Mutating a nanobody against NusB

A threonine in a surface loop sits at the centre of this site on NusB, a transcription antitermination protein, here from a PVC group bacterium. Every structure and binding outcome below was computed, with nothing measured at the bench.

Target: MALNPHKMREIVFHLLYSSDFTQSGQEDSFSVLMQLHQVTKKNLYTAEAQAQEIRTQLPKIDQMISETAKEYEFDRIPRVERNLLRLGVFEIYFSTLPPKVAISEAVRLARKFASSESANFINAILDALYKNKLEGVQ

Starting nanobody: EVQLVESGGGVVQPGGSLRLSCVASRITVSSVSMAWYRQTPGNQRDWLATITASGMIEYADSVKGRFTVSRDNAKNTVYLQMNSLRPEDTALYYCRDGKYDYWGQGTLVTVSS

Predicted starting complex, target first:
């Protein structure tokens, strides 16, 4: 059964958020995630592959966030917001997903896992990055 | 030089089905994000679906449930299965790669009684 994109993206976010998801504990974490999200092992491997793609781009992604959010120290951005920004930037710049879909999804997750204030912050940063991409395409 | 070649377009009655193919050269479809778009005369290209390198798939609301994206890595091909076709699906259909932003030449789909 194909997993809907909203849930896949949520799992990708959780994988990015987990700093301990690295080595010998991966199989145990997958068992917990499979039960919690009612998803297959194949779905989790797909989500992990996406998370790895994002991780390979993190130096560039983090630089883009830092340049856009100049009034903030990158390391002081809370962990939830930071990883939602990473996911959103990847989807805007490194995927064929429409930026408006990427922004809408990041904002939805921010409201679910953080706050309306976090969602407003993420919306502002991603919207600024979207405008830069739009100008570069044109 | 990346090349994307769409095929499978044609004339079909409302309610019918078509399967479009996008064959890629000089790029591996499983290593990049690939997307389907369509365009009607006088309008901008509309995004329809994305399949990421990792295999995550997303659809535009207008085609969700009727269109399915898939790929065959051995043939370096991305497919768009279109079911329950409507006259408003009449358009030129394109595929696009997300790394180099190449487009195919398009394949025409006409849905008419």
């Amino acid at each position: 059964m194909a997993l809907n994109p909203h849930k896949m993206r949520e799992i990708v976010f959780h994988l990015l958020y987990s700093s301990d998801f690295t080595q010998s504990g991966q199989e145990d974490s997958f068992s917990v995630l499979m039960q919690l999200h009612q998803v297959t092992k194949k779905n989790l491997y797909t989500a992990e592959a996406q998370a790895q793609e994002i991780r390979t781009q993190l130096p560039k992604i983090d630089q883009m966030i830092s340049e856009t959010a100049k009034e903030y120290e990158f390391d002081r951005i809370p962990r939830v917001e930071r990883n939602l920004l990473r996911l959103g930037v990847f989807e805007i710049y490194f995927s064929t997903l429409p930026p408006k879909v990427a922004i809408s999804e990041a904002v939805r997750l921010a409201r679910k896992f953080a706050s309306s204030e976090s969602a407003n912050f993420i919306n502002a940063i991603l919207d600024a990055l979207y405008k830069n991409k739009l100008e570069g395409v044109q | 030089e990346v090349q994307l070649v769409e095929s499978g377009g044609g004339v079909v009655q409302p309610g019918g089905s078509l399967r479009l193919s996008c064959v890629a050269s000089r790029i591996t479809v499983s290593s990049v994000s690939m997307a389907w778009y369509r365009q009607t005369p006088g309008n901008q290209r509309d995004w329809l679906a994305t399949i990421t390198a990792s295999g995550m798939i997303e659809y535009a609301d207008s085609v969700k449930g009727r269109f399915t994206v898939s790929r065959d890595n051995a043939k370096n091909t991305v497919y768009l299965q279109m079911n329950s076709l409507r006259p408003e699906d009449t358009a030129l259909y394109y595929c696009r790669d997300g790394k180099y932003d190449y487009w195919g030449q398009g394949t025409l789909v006409t849905v008419s009684s």

Numbering is sequential along each chain, with no antibody scheme. At the start, the nanobody gathered around that threonine, target Thr96, while its framework Trp47 packed against target Leu97 and Pro98, and CDR2 reached the neighbouring helices. Each mutant was made from and compared with the best design so far, called the template.

1. S33G removed a CDR1 side chain that packed on target Ser95 and Thr96 and hydrogen-bonded to Thr96, including its backbone. Predicted affinity decreased sharply, and no reliable complex emerged. Glycine has no hydroxyl and loosens the backbone, so the grip on the loop probably suffered.

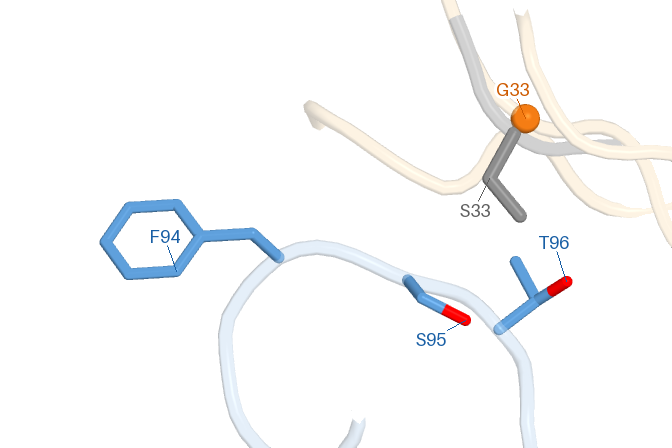
S33G laid onto the template's pose near target Phe94, Ser95 and Thr96, with the old side chain gray, the new one orange and the target blue. Each close-up shows one of several predicted models, with close polar atoms joined by dashes; a bond that most other predictions lack is treated as absent in the text.

2. E58Y replaced a CDR2 glutamate that lay against target Pro5 and Leu97 and formed a salt bridge with Arg9. This was predicted to be very harmful, leaving the binding mode uncertain. A rigid aromatic ring may fit poorly between those residues.

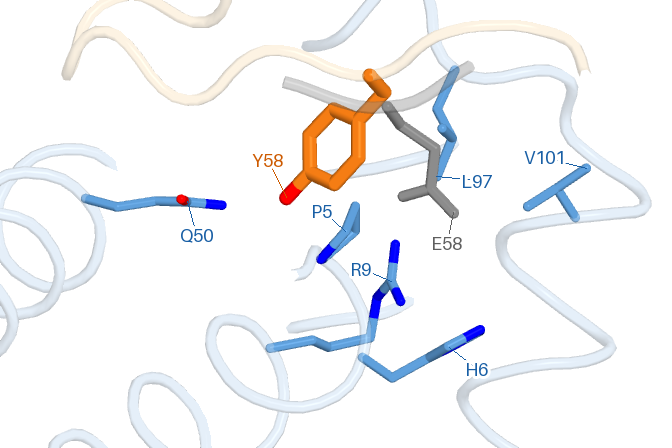
E58Y among target Pro5, His6, Arg9, Gln50, Leu97 and Val101.

3. G98R put arginine at a CDR3 position that only grazed target Thr96. Predicted affinity fell steeply, with no dependable placement of the nanobody. Crowding was a plausible cause, as was extra positive charge near target Lys133.

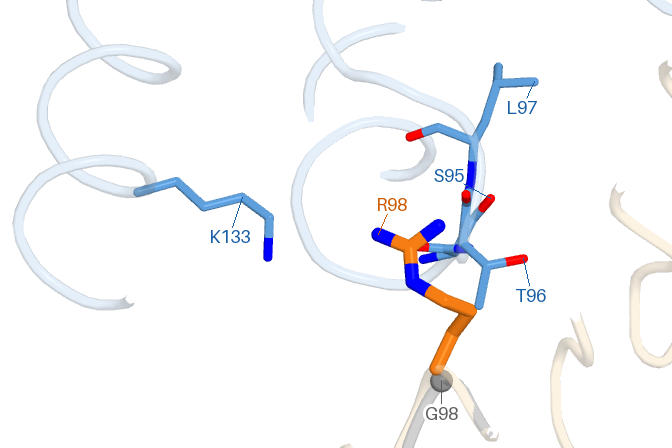
G98R overlaid on the template's pose, with target Ser95, Thr96, Leu97 and Lys133.

4. M56W exchanged a CDR2 methionine that packed on target Met8, Val12 and Gln50. Predicted affinity increased, and this mutant became the template. Trp56 gave up Val12 but covered Pro5, Met8, Arg9 and Gln50, suggesting that a broad ring suited this shelf between helices. Contacts with target Thr96 also shifted: binder Tyr37 gained a hydrogen bond to its backbone and binder Arg96 packed against it, while binder Thr50 stopped packing there.

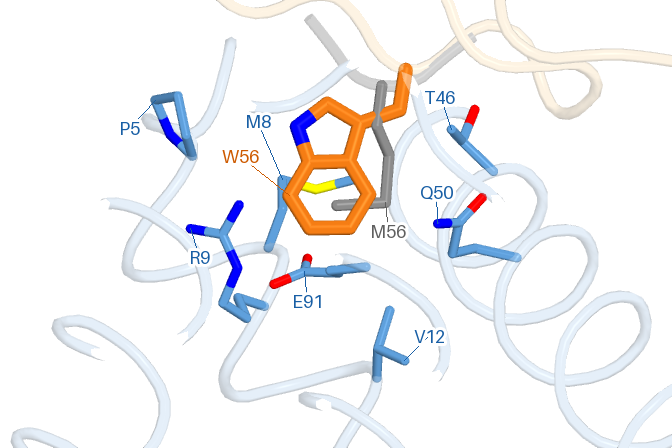
M56W beside target Pro5, Met8, Arg9, Thr46 and Gln50.

5. M34T altered a CDR1 residue with only marginal contact to target Thr96. The mutation was predicted to be severely harmful, and no convincing complex formed in the model. So little contact cannot explain that. This position usually points into the nanobody core, where a shorter, polar residue might unsettle the support for binder Ser33 and Ala35.

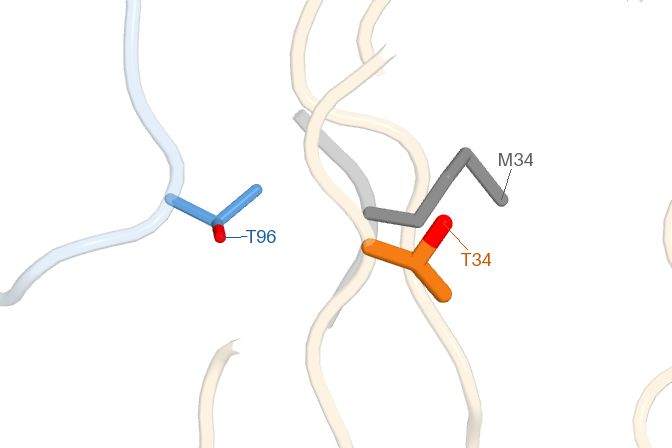
M34T near target Thr96.

6. R96N changed the binder's CDR3 arginine, which packed on target Thr96 but sat near the like-charged Lys133. A large decrease in predicted affinity followed, and the pose became unreliable. Any relief from repulsion was apparently outweighed by losing the long side chain.

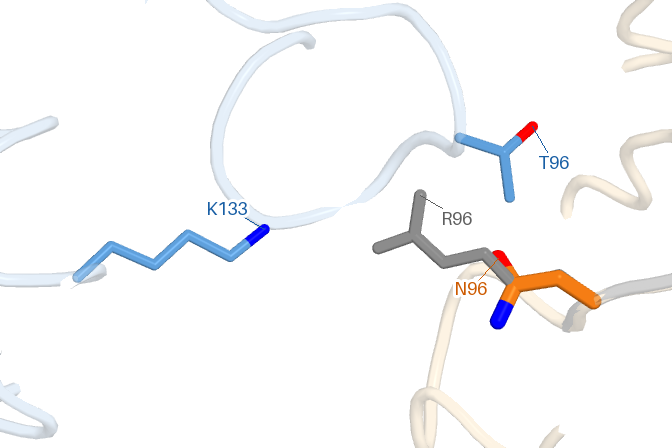
R96N placed on the template's pose beside target Thr96 and Lys133.

7. W56L put leucine in place of the ring covering target Pro5, Met8, Arg9 and Gln50. It was predicted to be highly harmful, with no trustworthy binding mode. Leucine is hydrophobic too, but was probably too short to span the patch.

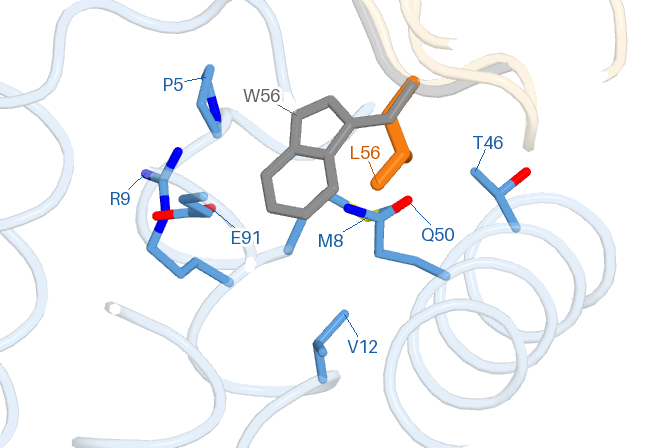
W56L overlaid on the template's pose near target Pro5, Met8, Arg9 and Gln50.

8. R96S returned to the binder arginine lying against target Thr96 and near Lys133. Predicted affinity dropped heavily, and the nanobody could not be placed with confidence. As with asparagine, a short neutral residue seemed unable to replace arginine's packing, or perhaps its support of CDR3.

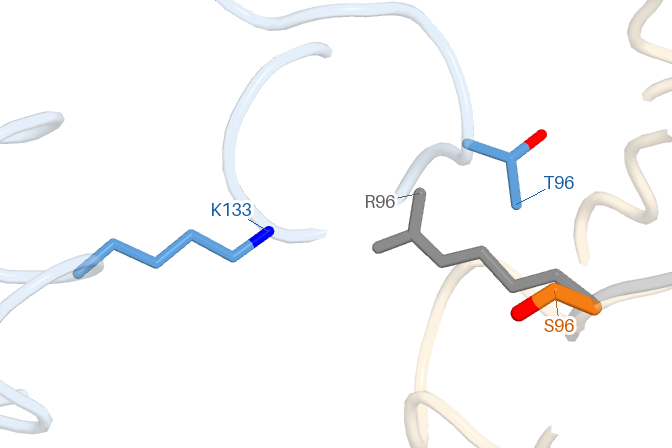
R96S laid onto the template's pose, with target Thr96 and Lys133.

9. D97N neutralized a CDR3 aspartate that merely brushed target Thr96. The change was predicted to be harmful, though less so than the Arg96 mutations. Asn97 kept the same faint contact, so the contacts offered no explanation. The charge may have helped shape the loop.

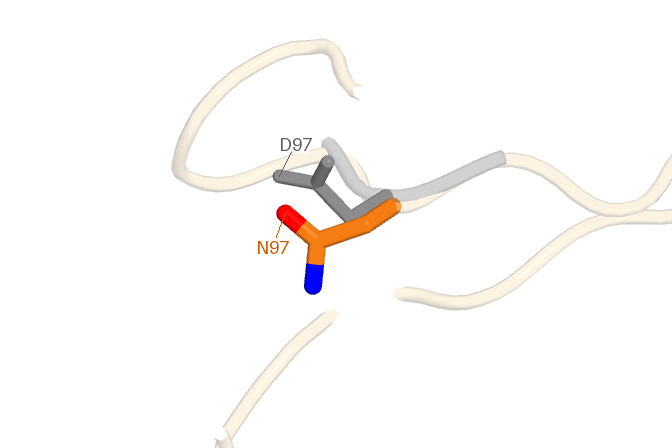
D97N, with no target residue close enough to draw.

10. S54D introduced an acid where a CDR2 serine packed on target Ala49 and Gln50 and hydrogen-bonded to the latter. Predicted affinity decreased greatly, and no clear pose remained. Aspartate may have been too large for this close approach, or repelled by target Glu53.

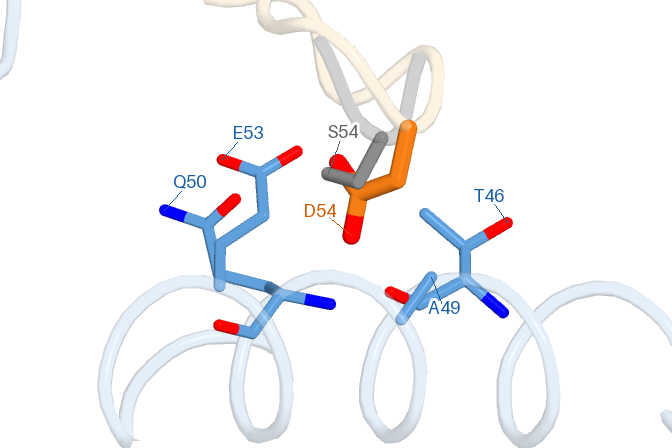
S54D set on the template's pose near target Thr46, Ala49, Gln50 and Glu53.

11. T52S trimmed a methyl group from a CDR2 threonine that hydrogen-bonded to target Gln50. This was predicted to be harmless, with no real gain, so the template kept threonine. Ser52 made the same bond, suggesting that the methyl contributed little.

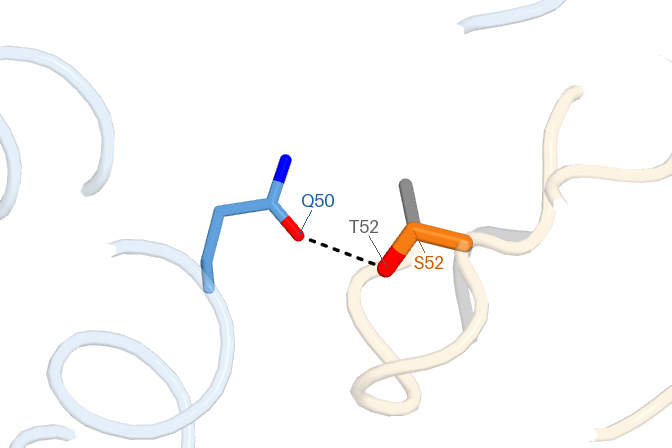
T52S beside target Gln50.

12. E58Q swapped in an amide for the glutamate that touched target Pro5 and Leu97 and paired with Arg9. Predicted affinity increased substantially, and the mutation joined M56W in the template. Gln58 still packed on Pro5 and now hydrogen-bonded to Arg9, though the Leu97 contact lapsed. The contacts alone did not explain the gain. An amide may be cheaper to bury than a charge, while keeping the slim shape that tyrosine lacked.

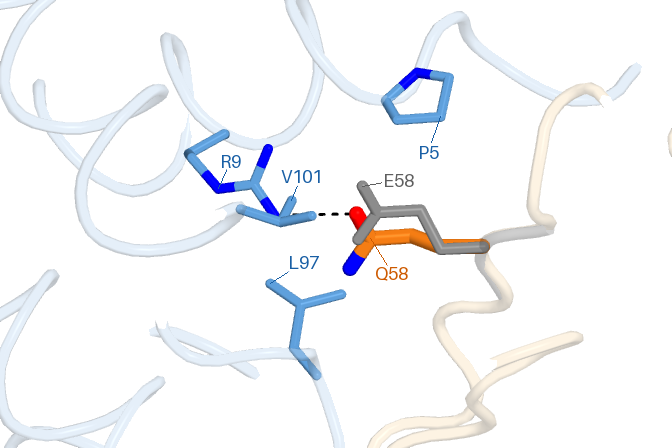
E58Q with target Pro5, Arg9, Leu97 and Val101.

13. W56M restored the original methionine in place of the tryptophan on target Pro5, Met8, Arg9 and Gln50. With Gln58 present, the reversion was predicted to be very harmful. Met56 regained Val12 but lost Pro5 and Arg9, and binder Tyr37 lost its bond to the backbone of target Thr96. The ring therefore seemed both to cover the shelf and to help seat the nanobody.

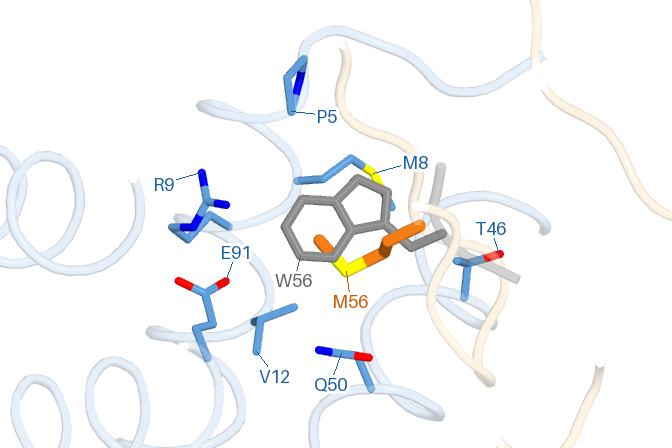
W56M among target Pro5, Met8, Arg9, Val12 and Gln50.

14. G98S added a small side chain to the CDR3 glycine, which by then skimmed target Tyr93 through Thr96. Predicted affinity decreased, even though Ser98 hydrogen-bonded to the backbone of target Phe94 and packed on Ser95. Those contacts did not account for the result. Together with G98R, it suggested that the loop needed glycine's compactness or backbone freedom.

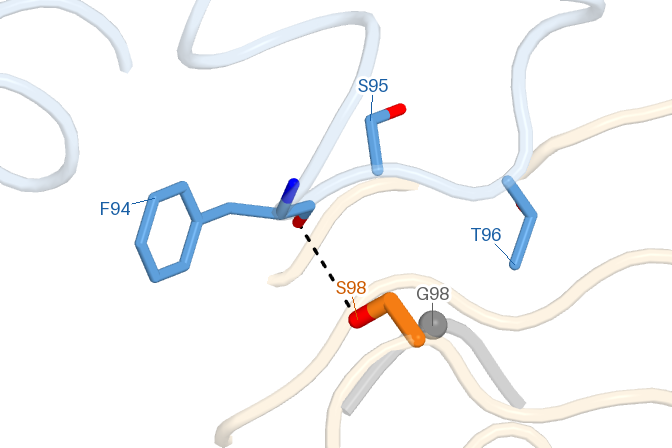
G98S next to target Phe94, Ser95 and Thr96.

15. T52Q lengthened the CDR2 residue that by now both packed on and hydrogen-bonded to target Gln50. The mutation was predicted to be helpful and was kept. Gln52 still packed on Gln50 but moved its hydrogen bond to target Ser95, while binder Met34 lost a backbone bond to target Thr96. Glutamine's reach probably let it bridge helix and loop, as neither threonine nor serine had.

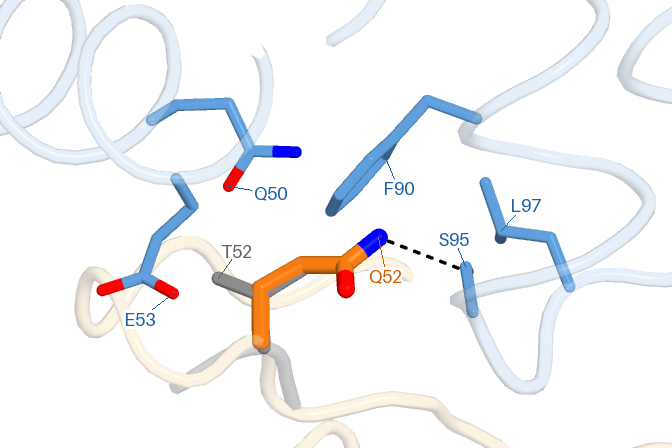
T52Q with target Gln50, Glu53, Phe90, Ser95 and Leu97.

The best design was T52Q/M56W/E58Q, with a confidently modelled interface and much higher predicted affinity than the start. In that model, Gln58 again touched target Leu97.

Final nanobody: EVQLVESGGGVVQPGGSLRLSCVASRITVSSVSMAWYRQTPGNQRDWLATIQASGWIQYADSVKGRFTVSRDNAKNTVYLQMNSLRPEDTALYYCRDGKYDYWGQGTLVTVSS

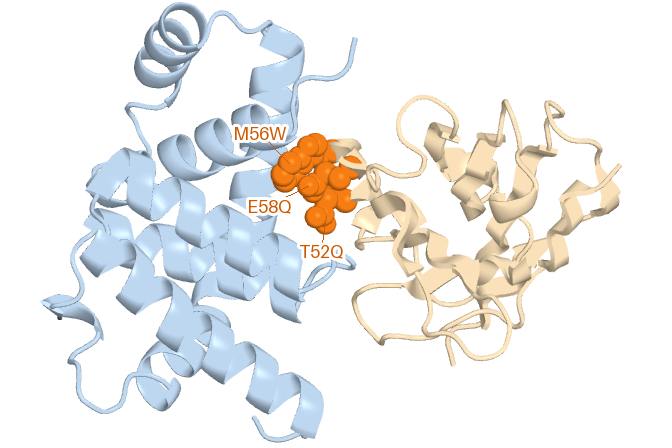
The final complex, with the target pale blue, the nanobody pale orange and the mutated side chains as orange spheres.

For this target, the predictions favored surrounding Thr96 with hydrogen-bonding hydroxyls from binder Ser33, Tyr37 and Thr50, plus packing from Ala35 and the long Arg96. Binder Trp47 covered the adjoining Leu97 and Pro98, although it, Ala35, Tyr37 and Thr50 were never varied. On the helical side, they favored a broad aromatic at binder position 56 over target Pro5, Met8 and Arg9, a neutral amide at 58 facing Arg9, a long polar residue at 52 linking Gln50 with Ser95, and a small, uncharged serine at 54.

They argued against tyrosine at binder position 58, an acid at 54, smaller hydrophobic residues at 56, and shortening Ser33 or Arg96. They also favored leaving binder Met34, Asp97 and Gly98 alone, despite how lightly those residues touched the target.